Our target was the PTS sugar transporter subunit IIA from Agrococcus.

Target sequence: MTEAREGMTEESLVALNRDLPNKDAVLELLAQMFTDAGRAADSERILVGLRAREEEVSTAMGFGFAIPHTKSAAASRASVAYLELNQAIRWSDEQVGQVLSIIVPEDGADAHLNILAKLARKLIDEDFRDRLSSAETSAEVVELLDT

Starting binder: SDEEEEEELLREIDELMEEFPGYPEFLRNFKNFVIFKLEEARDEEEYREALENFAELLPEIVEEIRRNQ

Co-folded model of the target and the binder:
């Protein structure tokens, strides 16, 4: 490992084939994933941030995706997590089965917008969505998100 | 002015929703996202930078939609 910033995502930030009952359970798992991967110091602080952002306006993006995100002092570096559900759940007035989540440190405002814009562009690309849906391993997901 | 540029950007997104009826959820959510990010800007520099980024991003989104039709 030569650089701490290399890669905004990694295999430990990918969870495939999960069964979760609702949006809040998804946010709880995401906060824990970021913390377990060493991308956040405090899962409760991340979770509070994710919840607060969702309460302001839903992060559902269409195509069955949501992009819950937060800027938090508890985040140690800009990071992206991916969560795939076996069954779509209600997310505001949409059904969501795939989740791309972003956290950034509080001083990372420019990175926050750039990551969100890049992901929004990828989500409009049907080939990207098809490849992501077909990914069977965390390594495949990481490669798709790193391009 | 920046306010006029924001209004133009949002109007362009509304027009795209009519032009590309296969993407109504995405474009609506993208519009809401733009509004949210511009409202959370702390000062004029941050606001201007976000506005410029979205103005540059929108043509890229249009090109991607056309490629996927």
């Amino acid at each position: 490992m030569t650089e701490a910033r290399e890669g905004m995502t990694e295999e430990s930030l990918v969870a495939l084939n999960r069964d979760l009952p609702n949006k809040d359970a998804v946010l709880e798992l995401l906060a824990q994933m970021f913390t377990d991967a060493g991308r956040a110091a405090d899962s409760e602080r991340i979770l509070v941030g994710l919840r607060a952002r969702e309460e302001e306006v839903s992060t559902a993006m269409g195509f069955g995706f949501a992009i819950p995100h937060t800027k938090s002092a508890a985040a140690s570096r800009a990071s992206v997590a991916y969560l795939e559900l076996n069954q779509a759940i209600r997310w505001s007035d949409e059904q969501v089965g795939q989740v791309l989540s972003i956290i950034v440190p509080e001083d990372g405002a420019d990175a926050h917008l750039n990551i969100l814009a890049k992901l929004a562009r990828k989500l409009i690309d049907e080939d990207f969505r098809d490849r992501l849906s077909s990914a069977e391993t965390s390594a495949e997901v990481v490669e798709l998100l790193d391009t | 002015s920046d306010e006029e540029e924001e209004e133009e950007l949002l109007r362009e997104i509304d027009e795209l929703m009519e032009e590309f009826p296969g993407y109504p959820e995405f474009l609506r959510n993208f519009k809401n996202f733009v509004i949210f990010k511009l409202e959370e800007a702390r000062d004029e520099e941050e606001y201007r930078e976000a506005l410029e980024n979205f103005a540059e991003l929108l043509p890229e989104i249009v090109e991607e939609i056309r490629r996927n039709q």

Every structure here, and every gain, loss or tie, was computed rather than measured.

## Mutant 1

We began with Phe33→Asp/Glu64→Arg in the binder, and predicted binding was far weaker. Phe33 had rested on the target's Leu116, and Glu64 on its Ile124, close to Asp125. The mutant could not be placed reliably. Putting a charge against leucine was a plausible cost, though the two replacements were not separated.

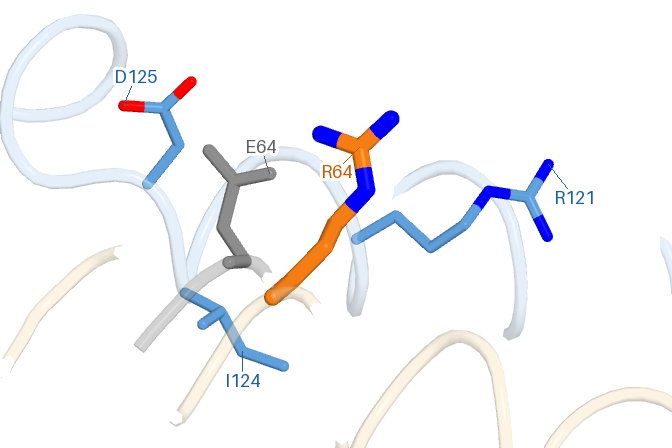
Glu64→Arg near the target's Arg121, Ile124 and Asp125, with the old side chain gray, the new one orange and target residues blue. In every panel, a dashed line is a polar contact in that particular model; the discussion ignores those that don't recur across predictions.

## Mutant 2

Lys37→Val/Ala50→Thr/Glu64→Gln came out behind the starting design in the prediction. Lys37 had only grazed the target's His112, and Ala50 had no regular partner. Glutamine removed a negative charge near the target's Asp125, which sounded sensible, but no dependable bound structure emerged to explain the loss.

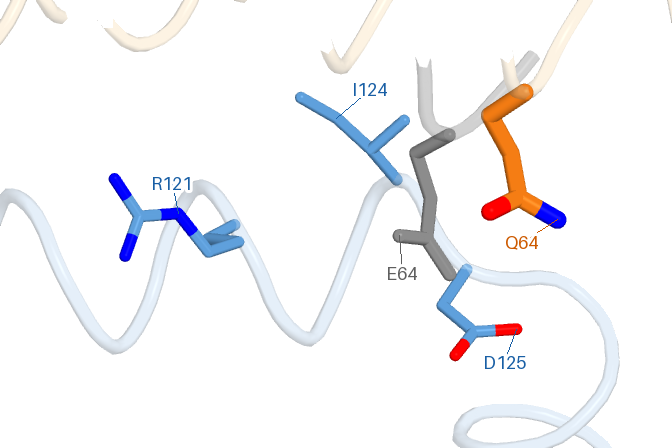
Glu64→Gln beside the target's Arg121, Ile124 and Asp125.

## Mutant 3

Ile61→Val was predicted to be harmful, so the starting design remained the current lead. Ile61 had made no consistent contact with the target, and the mutant's placement was uncertain. The contacts left this one unexplained.

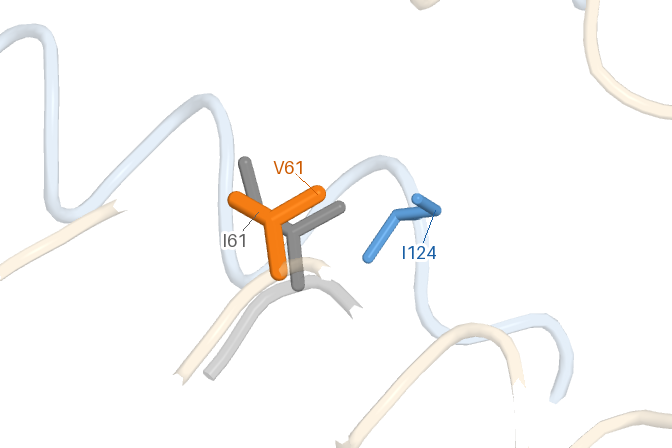
Ile61→Val near the target's Ile124.

## Mutant 4

Glu56→Ser left predicted affinity about the same and was not kept. Neither side chain at this position, on the binder's third helix, engaged the target, so there was presumably little to gain or lose.

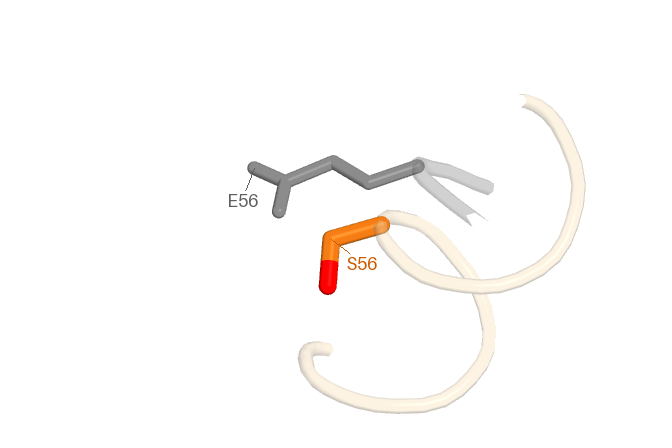
Glu56→Ser, with no target residue near enough to draw.

## Mutant 5

Glu25→Ala/Asn29→Gly/Lys37→Glu came out ahead in the prediction and became the current lead. All three sat on the binder's second helix. Glu25 had lain against the target's Gly62, near the like-charged Glu94, and alanine removed that likely repulsion. Glycine gave up Asn29's hydrogen bonds to the target's Glu94 and Ala60 backbone, and merely brushed the loop at Ala60 and Met61. Glu37 settled against the target's Leu113. Less repulsion and more room may have outweighed the lost bonds, but we could not credit any one replacement.

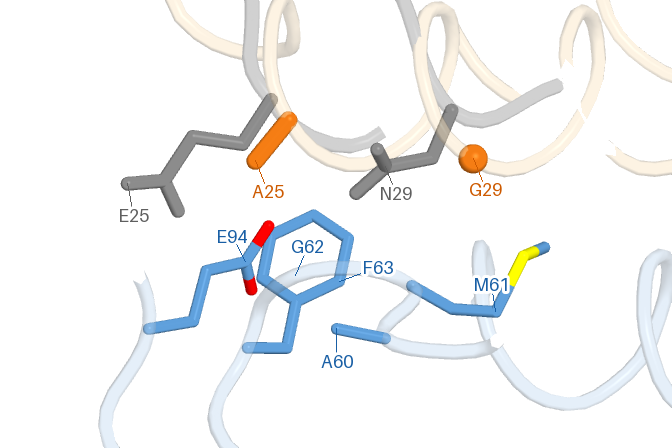
Asn29→Gly and Glu25→Ala facing the target's Ala60, Met61, Gly62, Phe63 and Glu94.

## Mutant 6

With Phe26→Lys/Glu64→Tyr, predicted affinity was far lower than the current lead's. Phe26 had nestled among the target's Met61, Phe63, Ala120 and Ile124. The binder now sat differently, with Lys26 forming a salt bridge to the target's Glu94 and Tyr64 moving from Ile124 to Phe63. The new arrangement apparently could not replace that hydrophobic packing.

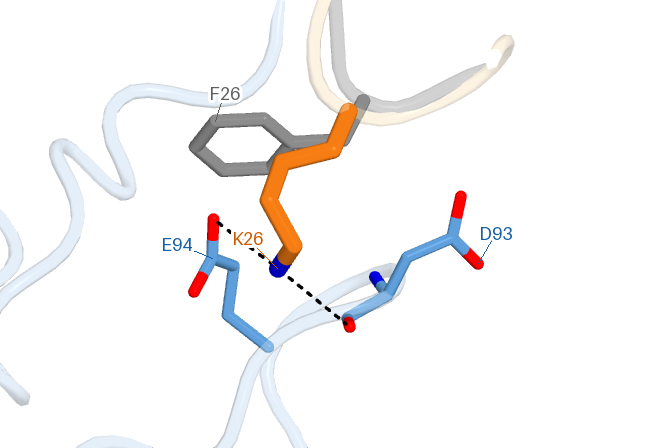
Phe26→Lys near the target's Asp93 and Glu94, with the old binder overlaid on the new pose.

## Mutant 7

Phe26→Asp alone was expected to be a much weaker binder. Aspartate lay against the target's Gly62 and Phe63, close to the negative Glu94. The binder shifted, its Tyr23 and Phe54 losing their grip on the target's Phe63 and Leu113, although its Glu37 found Arg53 and His69. This single replacement suggested that the ring at 26 was an anchor.

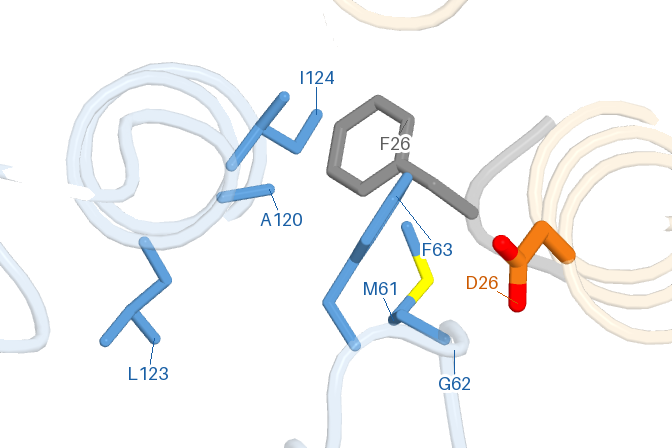
Phe26→Asp among the target's Met61, Gly62, Phe63, Ala120, Leu123 and Ile124.

## Mutant 8

Phe26→Tyr/Asn32→Asp/Glu60→Ala was predicted to be harmless, but did not displace the current lead. Tyrosine preserved the ring's packing and added a hydrogen bond to the backbone of the target's Ala120. Asp32 stayed on the target's Val57. Alanine lost Glu60's salt bridge to the target's Arg121, but the binder's Glu64 took over, perhaps compensating.

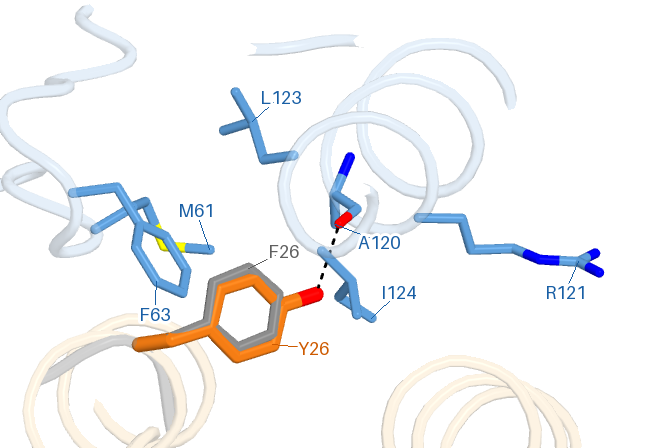
Phe26→Tyr among the target's Met61, Phe63, Ala120, Arg121, Leu123 and Ile124.

## Mutant 9

For Gly29→Tyr/Phe33→Val/Arg67→Ala, predicted binding was weaker. Tyr29 reached the target's Thr59, Met61 and Ile67, and Ala67 removed a positive charge near its Arg121. However, where Phe33 had covered the target's His69 and Leu116, valine hardly reached Leu116. Lost packing there, or too much bulk at 29, could have been responsible.

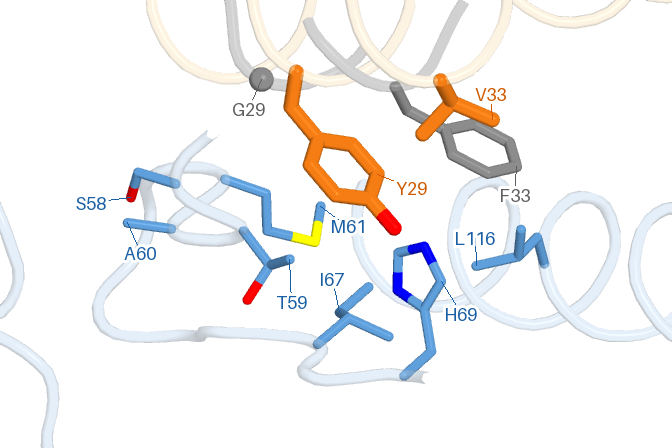
Gly29→Tyr and Phe33→Val facing the target's Ser58 to Met61, Ile67, His69 and Leu116.

## Mutant 10

Phe26→Trp/Gly29→Pro/Phe36→Trp fell far behind in the prediction, with no reliable bound arrangement. Tryptophan may have been too large for Phe26's hydrophobic site, or for Phe36's place against the target's Arg53 and Glu56. Proline could also have disrupted the binder's second helix.

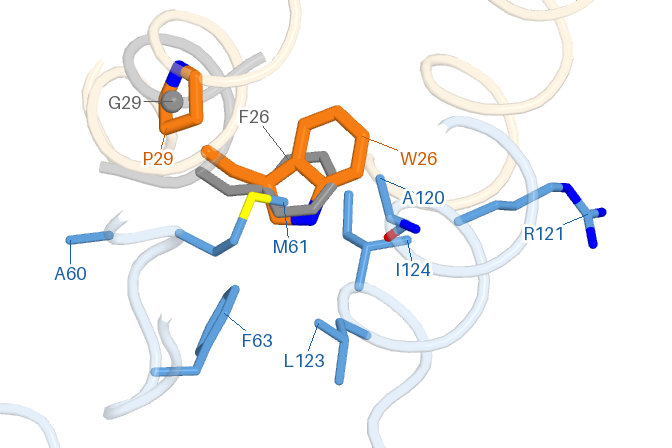
Phe26→Trp and Gly29→Pro near the target's Ala60, Met61, Phe63, Ala120, Arg121, Leu123 and Ile124.

## Mutant 11

Phe36→Tyr/Glu39→Lys raised predicted affinity, and both replacements joined the current lead. Tyrosine kept the ring against the target's Arg53 and Glu56. Glu39 had been uncomfortably near that same target glutamate, whereas lysine formed a salt bridge with it. Turning repulsion into attraction was the natural explanation, though tyrosine may have contributed.

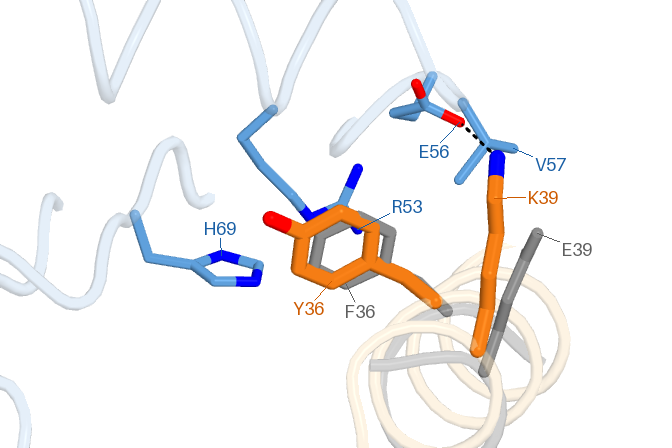
Phe36→Tyr and Glu39→Lys by the target's Arg53, Glu56, Val57 and His69.

## Mutant 12

Gly22→Ile/Glu60→Asp/Asn68→Val was predicted to be very harmful. Asp60 retained the salt bridge to the target's Arg121. But Ile22 lost glycine's faint contact with the target's Phe63, and Val68 gave up asparagine's packing on Ile124 and Asp125, only skimming Glu126. The binder's Phe33 and Ile61 also slipped off the target's Leu113 and Ile124, suggesting a wider loosening.

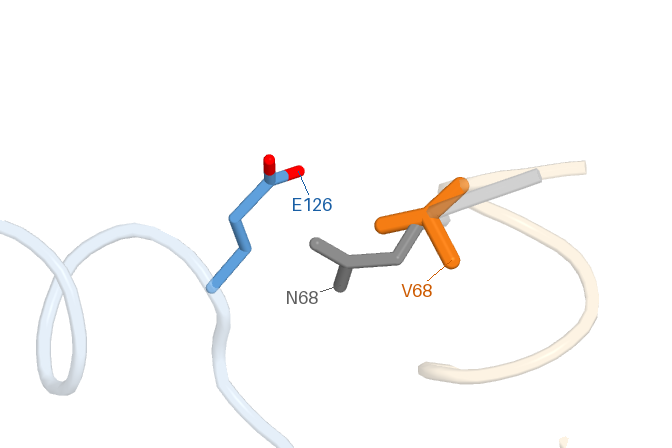
Asn68→Val near the target's Glu126, with the old binder overlaid on the new pose.

## Mutant 13

Phe33→Leu/Ile61→Thr finished level with the current lead in the prediction and was set aside. Leucine traded the target's His69, Leu113 and Leu116 for its Ile67, while Thr61 still leaned on its Ile124. The binder's Leu57 gained the target's Arg121, and its Tyr23 lost Ile124. These exchanges seemed to balance.

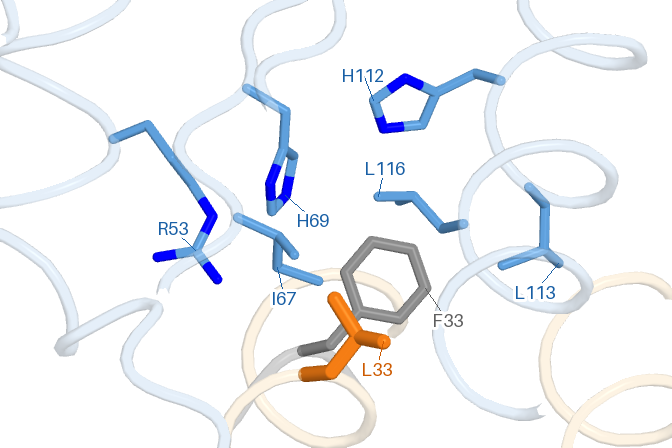
Phe33→Leu amid the target's Arg53, Ile67, His69, His112, Leu113 and Leu116.

## Mutant 14

Asn32→Leu was expected to be a weaker binder. Both side chains rested on the target's Val57, so the contacts offered no explanation. A hydrophobic neighbor evidently did not guarantee that a hydrophobic replacement would help.

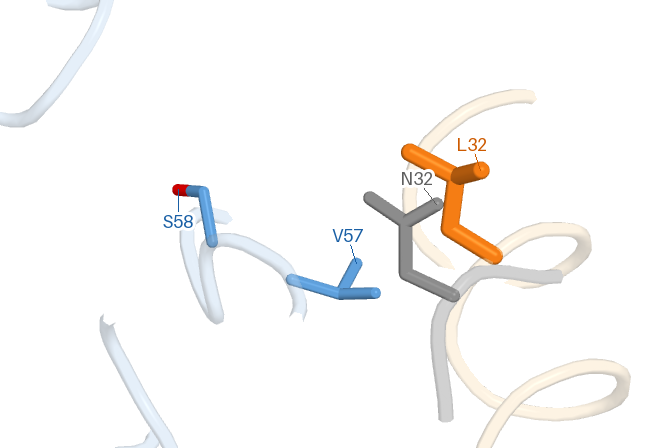
Asn32→Leu beside the target's Val57 and Ser58.

## Mutant 15

Predicted binding was weaker for Gly29→Ala/Glu46→Gln. Alanine pressed on the target's Met61, which also gained a backbone hydrogen bond with the binder's Phe26, as in the Tyr29 mutant. Glutamine lost Glu46's slight contacts with the target's Lys71 and Ala109. Crowding at 29 or a lost attraction to lysine might have accounted for it.

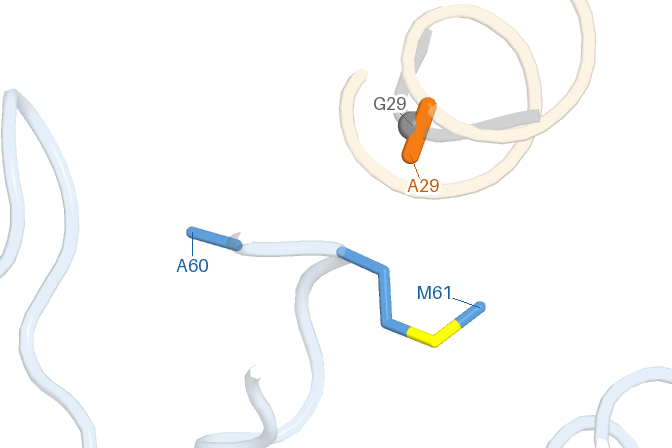
Gly29→Ala against the target's Ala60 and Met61.

## Mutant 16

Glu40→Met was predicted to be helpful, and this mutant became the current lead. Neither side chain had a persistent partner on the target, so the contacts did not explain the gain. An indirect effect on the binder's helix or overall charge was possible.

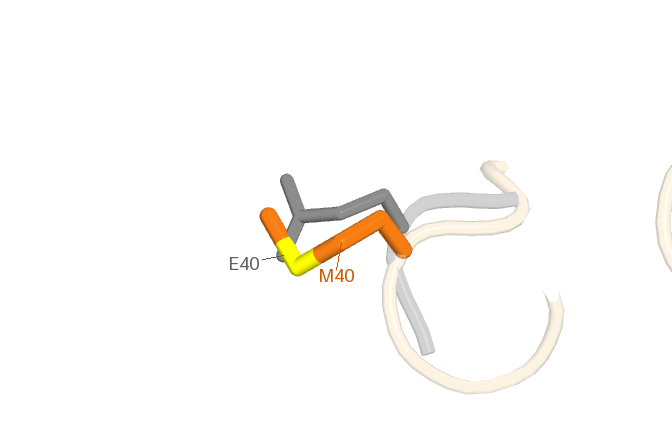
Glu40→Met, with no target residue within drawing range.

## Mutant 17

Gly22→Met/Glu60→Trp had far lower predicted affinity and was dropped. Met22 lost glycine's light touch on the target's Phe63. Trp60 lay against the target's Arg121 but could not form the salt bridge. Both mutants that replaced Gly22 fared poorly, hinting that this binder loop needed glycine's flexibility, although both also changed Glu60.

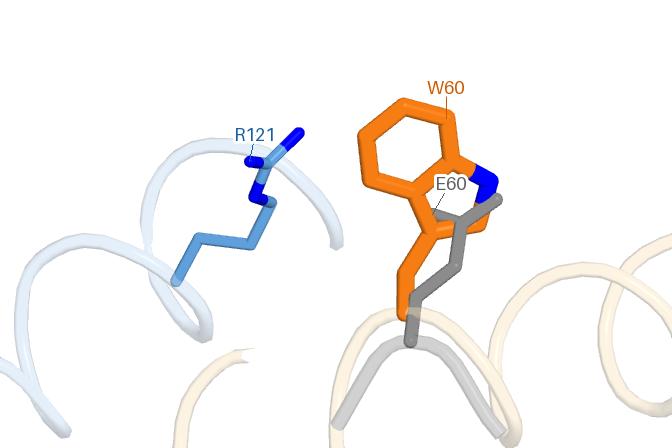
Glu60→Trp next to the target's Arg121.

## What the target wanted

The best design carried Glu25→Ala/Asn29→Gly/Phe36→Tyr/Lys37→Glu/Glu39→Lys/Glu40→Met. It came out far ahead of the start in the prediction, with a confidently modelled interface.

Final binder: SDEEEEEELLREIDELMEEFPGYPAFLRGFKNFVIYELKMARDEEEYREALENFAELLPEIVEEIRRNQ

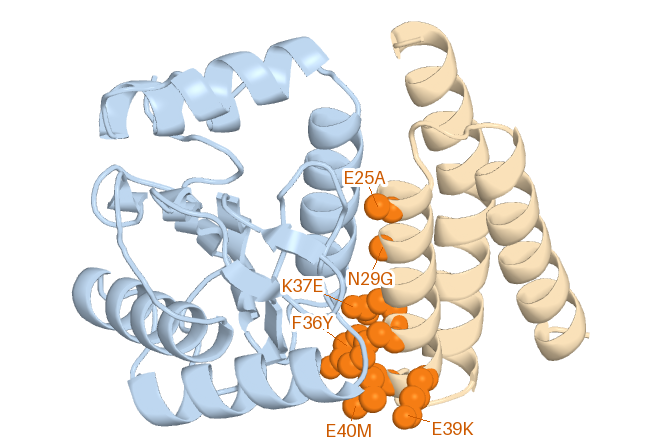
The final complex, with the target pale blue, the binder pale orange and side chains changed from the start as orange spheres.

So what did the predictions favor? Most clearly, they favored phenylalanine at binder position 26, or tyrosine in one combination, against the target's Met61, Phe63, Ala120 and Ile124. Around it, the binder's Tyr23, Ile61 and Ile65 covered the target's Ile124, helped by Glu64 and Asn68. The binder's Phe33, Asn53 and Phe54 met the target's Leu113, and Leu57 met its Ala117. Position 33 seemed to need a sizable hydrophobic side chain.

At the polar edges, the predictions favored matching charges: the binder's Lys39 with the target's Glu56, and Glu60 with its Arg121. The binder's Tyr36 lay against the target's Arg53 and Glu56, while its Glu37 hydrogen-bonded to His112. Small residues at 25 and 29 appeared to suit the target loop around Met61, and methionine at 40 was preferred for unclear reasons.

The clearest thing to avoid was a charge at 26. Leucine at 32 and valine at 61 were each disfavored on their own. Enlarging Gly22 or Gly29, or putting aspartate or valine at 33, also looked unwise, though that evidence came only from combined replacements.